Designing a minibinder against a Cohnella hemerythrin-like protein

The target was a hemerythrin-like domain-containing protein from Cohnella, possibly a single domain of it.

Target sequence: MVKLHVAINSIEPNEEMREWLLESSVARARQEHEALKEELRSIYDQACNVRNDREEKRLNREIRQLHDCVKLFMKHWAAHTKWEDSELYPQAATYLGAEPDLFMLMEQEYELADQYLRTFMRTLEKAEYPIGREEACKMTAYLIQAYAVLNNRFREEDEIMMDLTDRSNAYGF

Starting binder sequence: RRRRLSVPQLLRLRDRFIELFLRRNAGVSPDSPRGRRAIRLFARIMRVTNRNIDRQIAEDAAEARQ

Backbone model:
């Protein structure tokens, strides 16, 4: 007799509710990733400008501006990852029938990018002004490396989550 | 953050993901639309996972030399 299977099928919240929550969270993640990628592109472009700038006063103004942009990005990114950890990843893990720690596989590269950004911040905060061109090129190289890692990581996560919700929306072809 | 995993921990998570994937997609034809999507998802997760394992192996080797 299979009484347990019948009882399990009637448990709330149902599978449809979990699919809706995950689809909503994936849509939010894609939107926030686009905003974060725009901030990163701006940081990348400014870093390239600093590296190509031969005028010391302008270079030092650009680096101060870049410092503020990186600080703001790190704040927005930290809020985003906190939301992923508390909402998106648990919802995706539940959908897969897995433990939430499965998505730690996807988070290792965040630590690498965080190290690059923090190295830029620490190096700039210890620097004596005016900052020379050689030192500015060394500092901004960390930002170019962080950009490459994070831009790729956001793209890969979006691709994975899109494939996941495509299955949960069986009629979305 | 508590996201810095050891190589053995990463390998265990990879093995659990492979097991889950095989169980969830048991009996699904690889040539069906559902099967093709599942294979694509598997490949994407494996690529990220293996890259992270390789990076951690390299970091461990560098730390051992110091």
């Amino acid at each position: 007799m299979v009484k347990l299977h019948v009882a399990i099928n009637s448990i709330e919240p149902n599978e449809e509710m979990r699919e809706w929550l995950l689809e909503s969270s994936v849509a939010r993640a894609r939107q926030e990733h686009e905003a974060l990628k725009e901030e990163l592109r701006s940081i990348y472009d400014q870093a390239c400008n600093v590296r190509n700038d031969r005028e010391e006063k302008r270079l030092n103004r650009e680096i101060r501006q870049l410092h503020d942009c990186v600080k703001l990005f790190m704040k927005h990114w930290a809020a985003h990852t906190k939301w992923e950890d508390s909402e998106l990843y648990p919802q995706a893990a539940t959908y897969l029938g897995a433990e939430p720690d499965l998505f730690m596989l996807m988070e290792q590269e965040y630590e690498l990018a965080d190290q690059y950004l923090r190295t830029f911040m620490r190096t700039l905060e210890k620097a004596e002004y005016p900052i020379g061109r050689e030192e500015a090129c060394k500092m901004t190289a960390y930002l170019i490396q962080a950009y490459a890692v994070l831009n790729n990581r956001f793209r890969e996560e979006d691709e994975i989550m899109m494939d996941l919700t495509d299955r949960s929306n069986a009629y979305g072809f | 953050r508590r996201r810095r995993l050891s190589v053995p921990q990463l390998l265990r998570l990879r093995d659990r993901f492979i097991e889950l994937f095989l169980r969830r997609n048991a009996g699904v034809s690889p040539d069906s639309p559902r099967g093709r999507r599942a294979i694509r998802l598997f490949a994407r997760i494996m690529r990220v996972t293996n890259r992270n394992i390789d990076r951690q192996i390299a970091e461990d080797a560098a730390e051992a030399r110091q």

All structures and binding effects described here were predicted by computer, and none was measured in a laboratory.

Trial 1. Arg2Leu/Arg34Gln/Arg44Trp/Arg55Asn was predicted to bind worse than the starting design, which remained the parent (the best design so far). The mutations removed four positive charges from the binder, one in the N-terminal loop and three in helix 2. Neither design could be placed reliably on the target, so there were no trustworthy contacts to explain the loss.

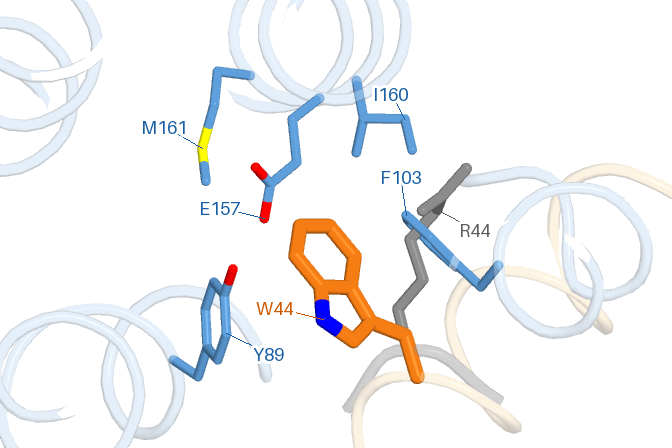
Arg44Trp near target Phe103, Glu157 and Ile160, with the old binder laid onto the new pose, the old side chain in gray, the new one in orange and target residues in blue. Dashes in these pictures mark polar contacts in a single prediction; the text goes by what most predictions agree on, which may be fewer bonds.

Trial 2. Arg3Glu/Leu20Phe/Arg34Lys/Arg47Tyr was inferior to the parent by the score. It reversed a charge in the binder's loop, put an aromatic ring on each helix and exchanged one basic residue for another at position 34. Its position on the target was again uncertain, and it was dropped.

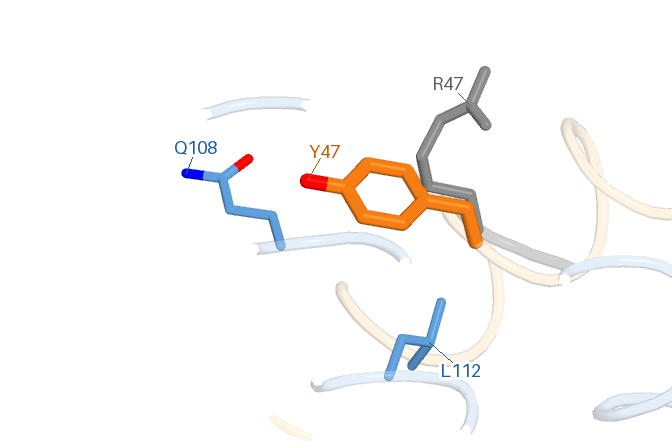
Arg47Tyr with target Gln108 and Leu112, the old binder superposed on the new pose.

Trial 3. Phe17Ile/Val48Met/Asn52Met also gave worse predicted binding. Helix 1 lost an aromatic ring, while helix 2 gained two flexible, hydrophobic methionines a turn apart. No dependable interface emerged, and the parent stayed.

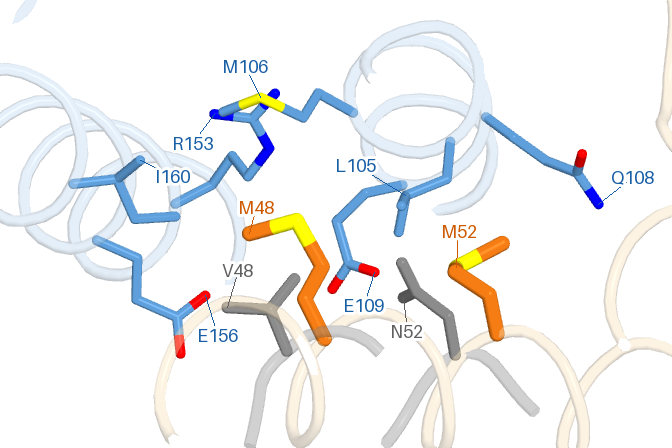
Val48Met and Asn52Met with target Leu105, Met106, Gln108 and Glu109.

Trial 4. With Arg44Thr/Val48Leu/Asn52Ser, the score judged the design inferior. Along one face of helix 2, two polar side chains became shorter and the hydrophobic one between them grew. The binder still had no settled placement, so the cause remained unknown.

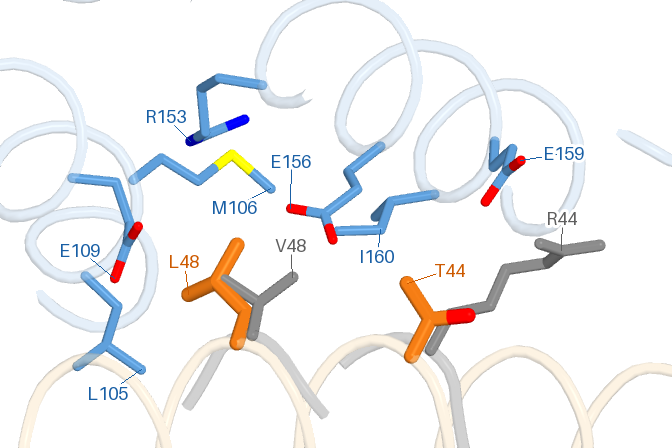
Val48Leu and Arg44Thr with target Leu105, Met106, Glu159 and Ile160.

Trial 5. Leu11Ile/Leu20Thr/Val48Thr was predicted to bind worse and was set aside. The threonines put a hydroxyl on each helix where there had been only hydrocarbon. That generally makes a surface costlier to bury, but without a credible complex the idea could not be checked.

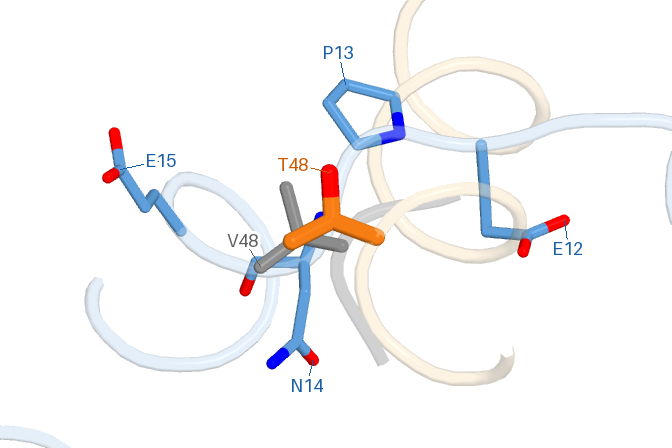
Val48Thr near target Glu12, Pro13, Asn14 and Glu15, with the old binder overlaid on the new pose.

Trial 6. Arg1Glu/Leu13Met/Arg37Trp/Val48Glu came out inferior by the score. The mutations made the binder considerably less positive, changed the shape of a hydrophobic side chain in helix 1 and added a bulky ring to helix 2. Where it sat remained unresolved, and the parent was kept.

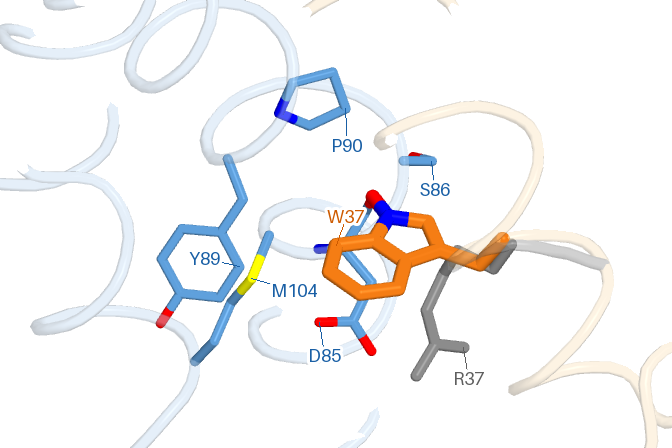
Arg37Trp near target Tyr89, Pro90 and Met104, with the old binder laid onto the new pose.

Trial 7. Leu5Ile, a lone mutation in the N-terminal loop, was predicted to bind worse. Isoleucine has the same atoms as leucine but branches closer to the backbone. The loss belonged to this one change, although no reliable contacts showed why, and Leu5 stayed.

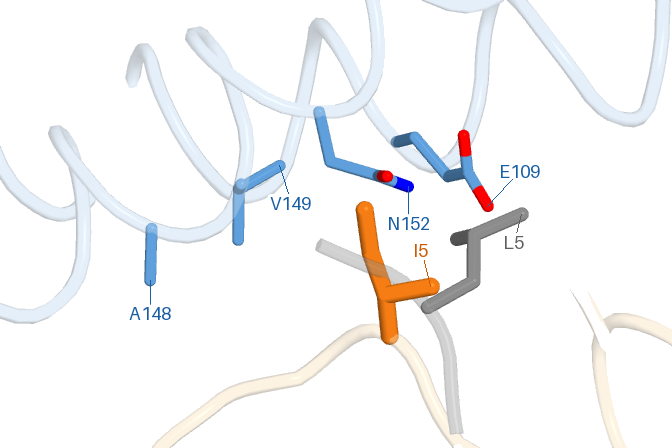
Leu5Ile with target Glu109, Ala148, Val149 and Asn152, the old binder superposed on the new pose.

Trial 8. Leu13Gln/Leu20Ile/Arg24Ile/Leu41Met was about level with the parent by the score. Three mutations lay in helix 1 and the fourth in helix 2. A tie between two designs that both lacked a convincing placement said little about what these positions tolerated, and the parent was unchanged.

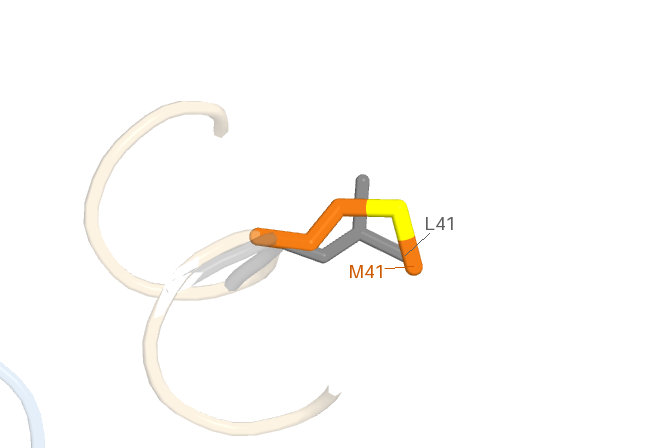
Leu41Met, with no target residue near enough to be drawn.

Trial 9. For Arg3Tyr/Arg34Phe/Arg44Glu, the prediction was worse binding. Two arginines, in the loop and helix 2, became aromatic, and another in helix 2 became acidic. The modelled complex was too uncertain to single out any of them, and none was retained.

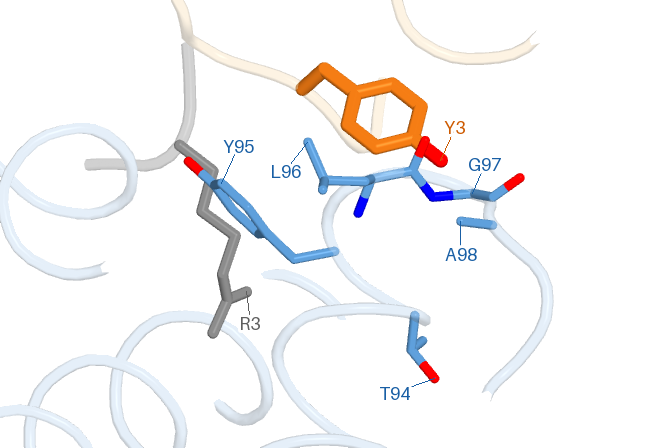
Arg3Tyr near target Tyr95, Leu96 and Gly97, with the old binder overlaid on the new pose.

Trial 10. Arg24Glu was inferior by the score. This single charge reversal in helix 1 suggested that arginine suited the position better than glutamate, though no partner on the target could be identified. The starting design remained the parent.

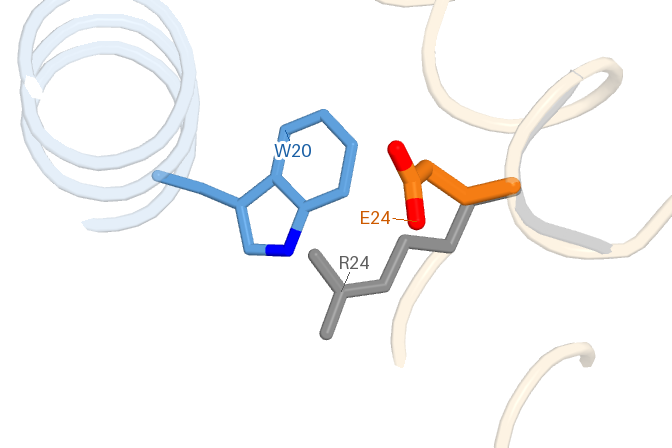
Arg24Glu with target Trp20, the old binder laid onto the new pose.

Trial 11. Leu13Ile was predicted to bind far better and became the new parent. The binder now took up a well-defined position, with Ile13 in helix 1 resting against target Asp101 and Leu105. Moving one methyl group toward the backbone may have helped the helix sit against this partly hydrophobic patch. With no reliable earlier structure to compare, the contacts could not account for the size of the gain.

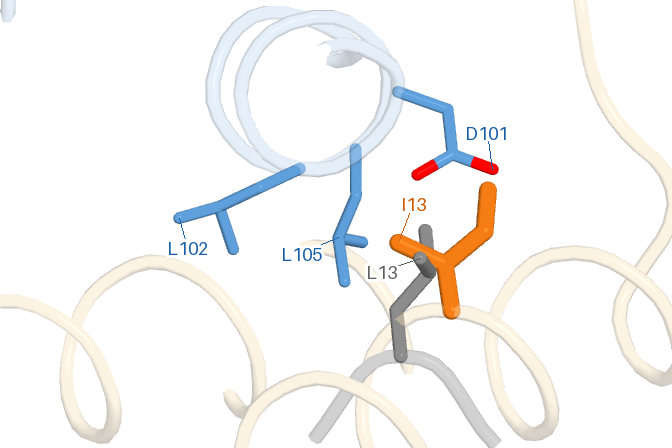
Leu13Ile with target Asp101, Leu102 and Leu105.

Trial 12. Leu5Tyr/Glu19Gln/Ile45Leu/Ile57Arg was superior by the score, and all four mutations were carried forward. Binder Leu5 had lain against target Met104 and Gln108, with its backbone hydrogen-bonded to Gln108. Tyr5 instead hydrogen-bonded to Asp101 and touched Asp101, Leu105 and Gln108. A ring bearing a hydroxyl plausibly suited a site where an acid adjoined a leucine. In helix 2, Ile45 had touched target Leu96, Leu102, Met106 and Ile160, whereas Leu45 kept Ile160 and reached Phe103. Positions 19 and 57 made no lasting contact before or after. Elsewhere, binder Arg3 gained a salt bridge to target Asp101, and binder Arg24 lost its contacts with target Tyr95 and Leu96. No one mutation could be credited.

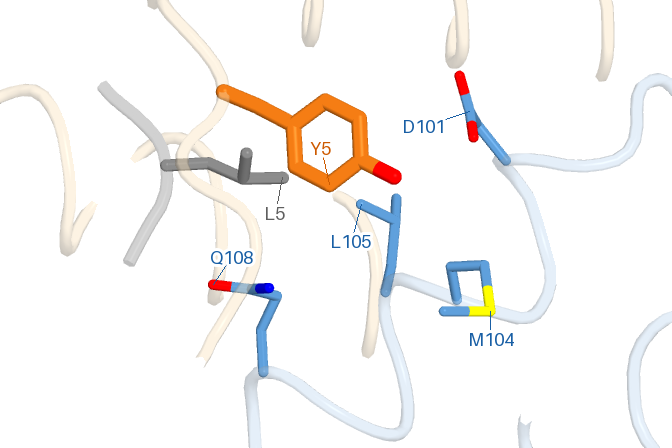
Leu5Tyr with target Asp101, Met104, Leu105 and Gln108.

Trial 13. Arg16Ser left predicted binding about the same, and the parent was kept. Arg16 in helix 1 had formed a salt bridge with target Glu99, which the short, neutral serine merely touched. Binder Tyr5 also lost contact with target Gln108, and Ile13 with Glu99 and Asp101. The salt bridge therefore seemed to contribute little, as often happens when water competes for a pair of charges.

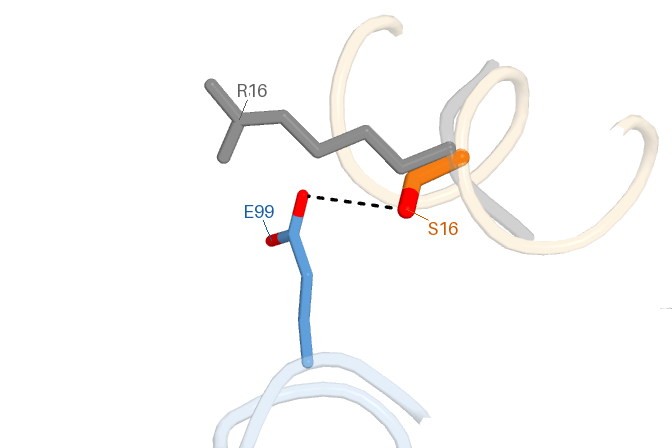
Arg16Ser with target Glu99.

Trial 14. Arg2His/Arg40Ile/Arg47Gly was predicted to bind far worse and was discarded. Each arginine had formed a salt bridge with the target: Arg2 with Glu107, Arg40 with Asp163 and Arg47 with Glu156. Arg2 had also hydrogen-bonded to the Glu107 backbone and lain along Gln108 and Tyr110. His2 and Gly47 held no persistent contacts, and Ile40 only grazed Asp163. A new hydrogen bond from binder Arg44 to the backbone of target Glu159 did not compensate. Losing three charge pairs on an acidic surface was the likely cause, and glycine may also have loosened helix 2, but the individual costs could not be separated.

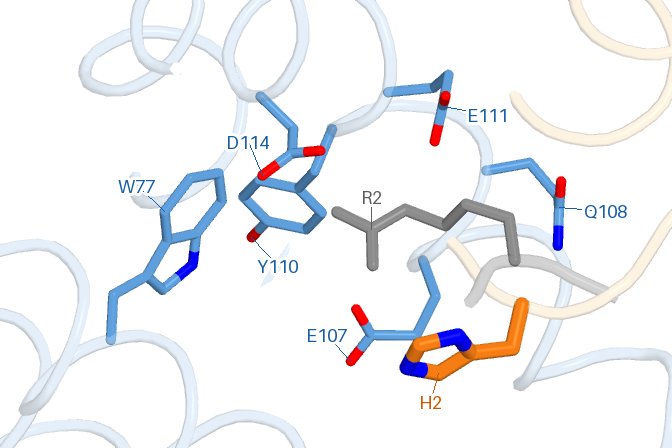
Arg2His with target Glu107, Gln108 and Tyr110.

Trial 15. Ile13Leu, which restored the original residue, was inferior by the score, so Ile13 stayed. Both side chains touched the same target residues, Glu99, Asp101, Leu102 and Leu105, so their partners did not explain the difference. Further along helix 1, binder Arg16 gained packing against target Glu99, while Leu20 lost contact with target Phe173. The branching at position 13 may thus have influenced how the whole helix was seated.

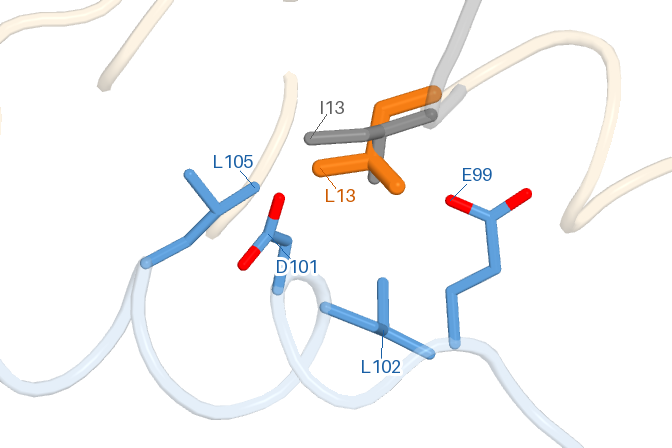
Ile13Leu with target Glu99, Asp101, Leu102 and Leu105.

Trial 16. Arg24Leu/Arg37Leu/Glu59Asn was far inferior by the score and was not kept. Binder Arg24 had hydrogen-bonded to the backbone of target Leu96, which a leucine side chain cannot do, and Leu24 leaned on Phe173 instead. Binder Arg37 had formed a salt bridge with target Asp166 and hydrogen bonds to the backbones of Asp163 and Asn169. Leu37 offered only packing, against Asp163 and Arg167. Position 59 had no stable contact in either form. The binder also shifted, and its distant Arg2 and Arg3 lost their contacts with target Gln108, while the Arg3 bridge to Asp101 broke. The lost polar anchors might have allowed that movement, though neither mutation was tested alone.

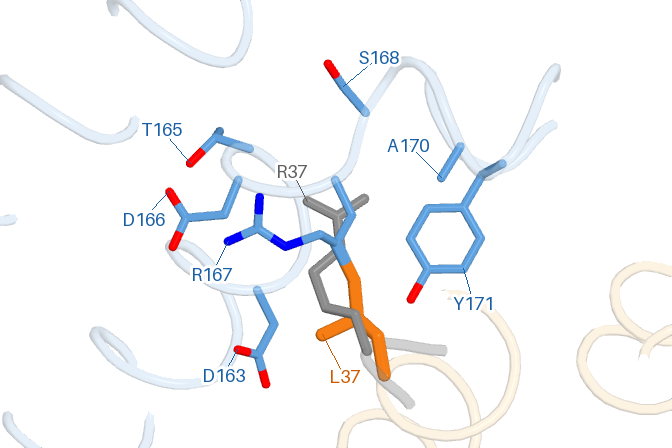
Arg37Leu with target Asp163, Asp166 and Arg167.

Trial 17. Phe21Tyr/Arg37Ala/Thr49Ile was predicted to bind better and replaced the parent. Tyr21 in helix 1 kept the contact that Phe21 had made with target Phe173. In helix 2, Thr49 had touched only target Leu105, whereas the larger, nonpolar Ile49 reached Leu102 as well. This fuller hydrophobic packing was a plausible, though unisolated, source of the gain. Ala37 gave up all of Arg37's contacts, and binder Arg3 and Ile13 both lost hold of target Asp101. Arg37 was therefore dispensable in this combination. In hindsight, the loss in trial 16 may have owed more to removing Arg24, or to the bulk of Leu37, than to the missing Arg37 bonds.

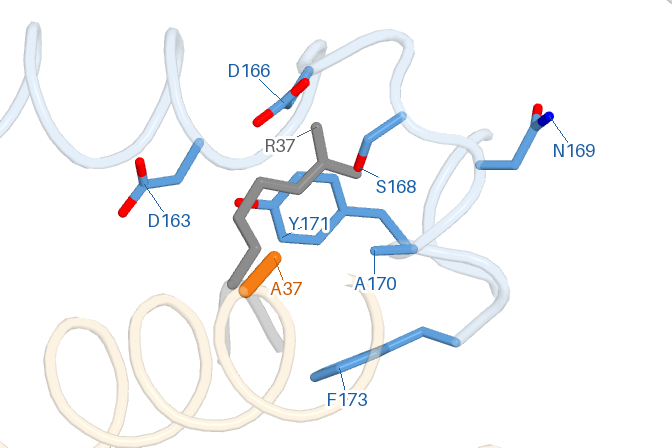
Arg37Ala with target Asp163, Asp166 and Asn169.

Trial 18. Ile13His gave worse predicted binding, and the parent stood. Ile13 had rested on target Glu99 and Leu105. His13 hydrogen-bonded to Glu99 but no longer reached Leu105, and binder Tyr5 lost its packing against target Asp101. Extra contacts from binder Arg16 to target Glu99 and from Leu20 to target Gly97 did not make up for this. Taken with the leucine results, the outcome suggested that position 13 preferred isoleucine's particular nonpolar shape, even over a new hydrogen bond.

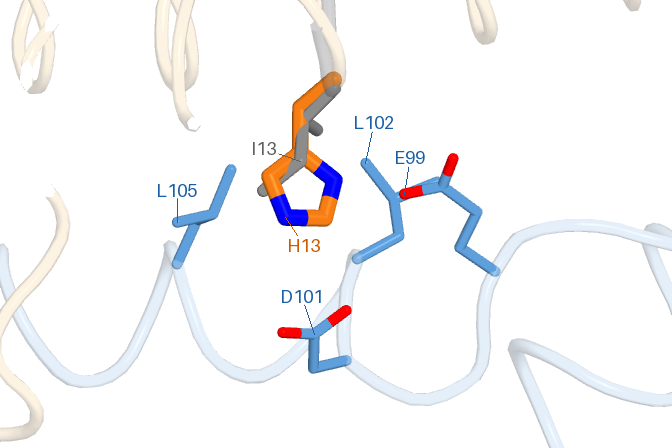
Ile13His with target Glu99, Asp101, Leu102 and Leu105.

The best design overall came from trial 17 and carried Leu5Tyr/Leu13Ile/Glu19Gln/Phe21Tyr/Arg37Ala/Ile45Leu/Thr49Ile/Ile57Arg. It was predicted to bind far better than the starting design, with a confidently modelled interface.

Final binder sequence: RRRRYSVPQLLRIRDRFIQLYLRRNAGVSPDSPRGRAAIRLFARLMRVINRNIDRQRAEDAAEARQ

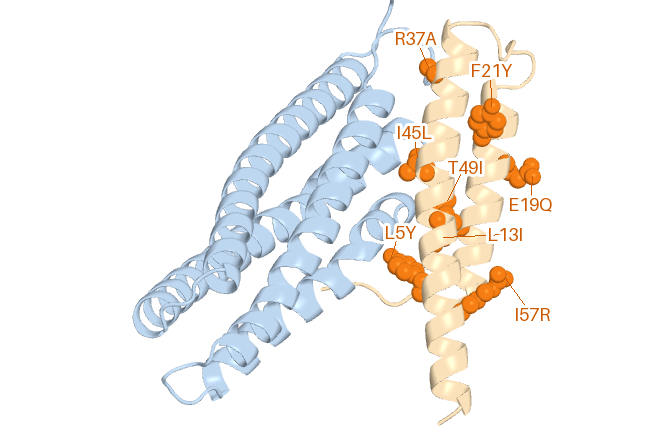
The whole final complex, with the target in pale blue, the binder in pale orange and side chains that differ from the start as orange spheres.

The predictions favored a binder that laid two helices across the target's hydrophobic residues and met the surrounding acids with arginines. Target Leu105 was central, contacted by binder Tyr5, Leu10, Ile13, Val48, Ile49 and Asn52. Target Phe173 formed a second hub, surrounded by binder Phe17, Leu20, Tyr21, Arg24, Ala38 and Leu41, while binder Leu45 covered target Phe103 and Ile160. Isoleucine at position 13 was the best-supported choice, having beaten both leucine and histidine in single mutations. A ring able to hydrogen-bond at position 5 and a larger nonpolar side chain at 49 were favored only as parts of combinations.

Among the polar contacts, binder Arg40 and Arg44 paired with target Asp163, Arg44 also with Glu159, and Arg51 with Glu109 and Glu156. Binder Arg24, Asn52 and Arg55 hydrogen-bonded to the target backbone at Leu96, Leu105 and Gln108, respectively. The predictions argued against putting an acid at position 24, against leucines at 24 and 37 together, and against stripping Arg2, Arg40 and Arg47 at once. Not every salt bridge was needed, however: Arg16 could become serine with little predicted effect, and Arg37 could become alanine in a design that also packed more fully against the target's leucines.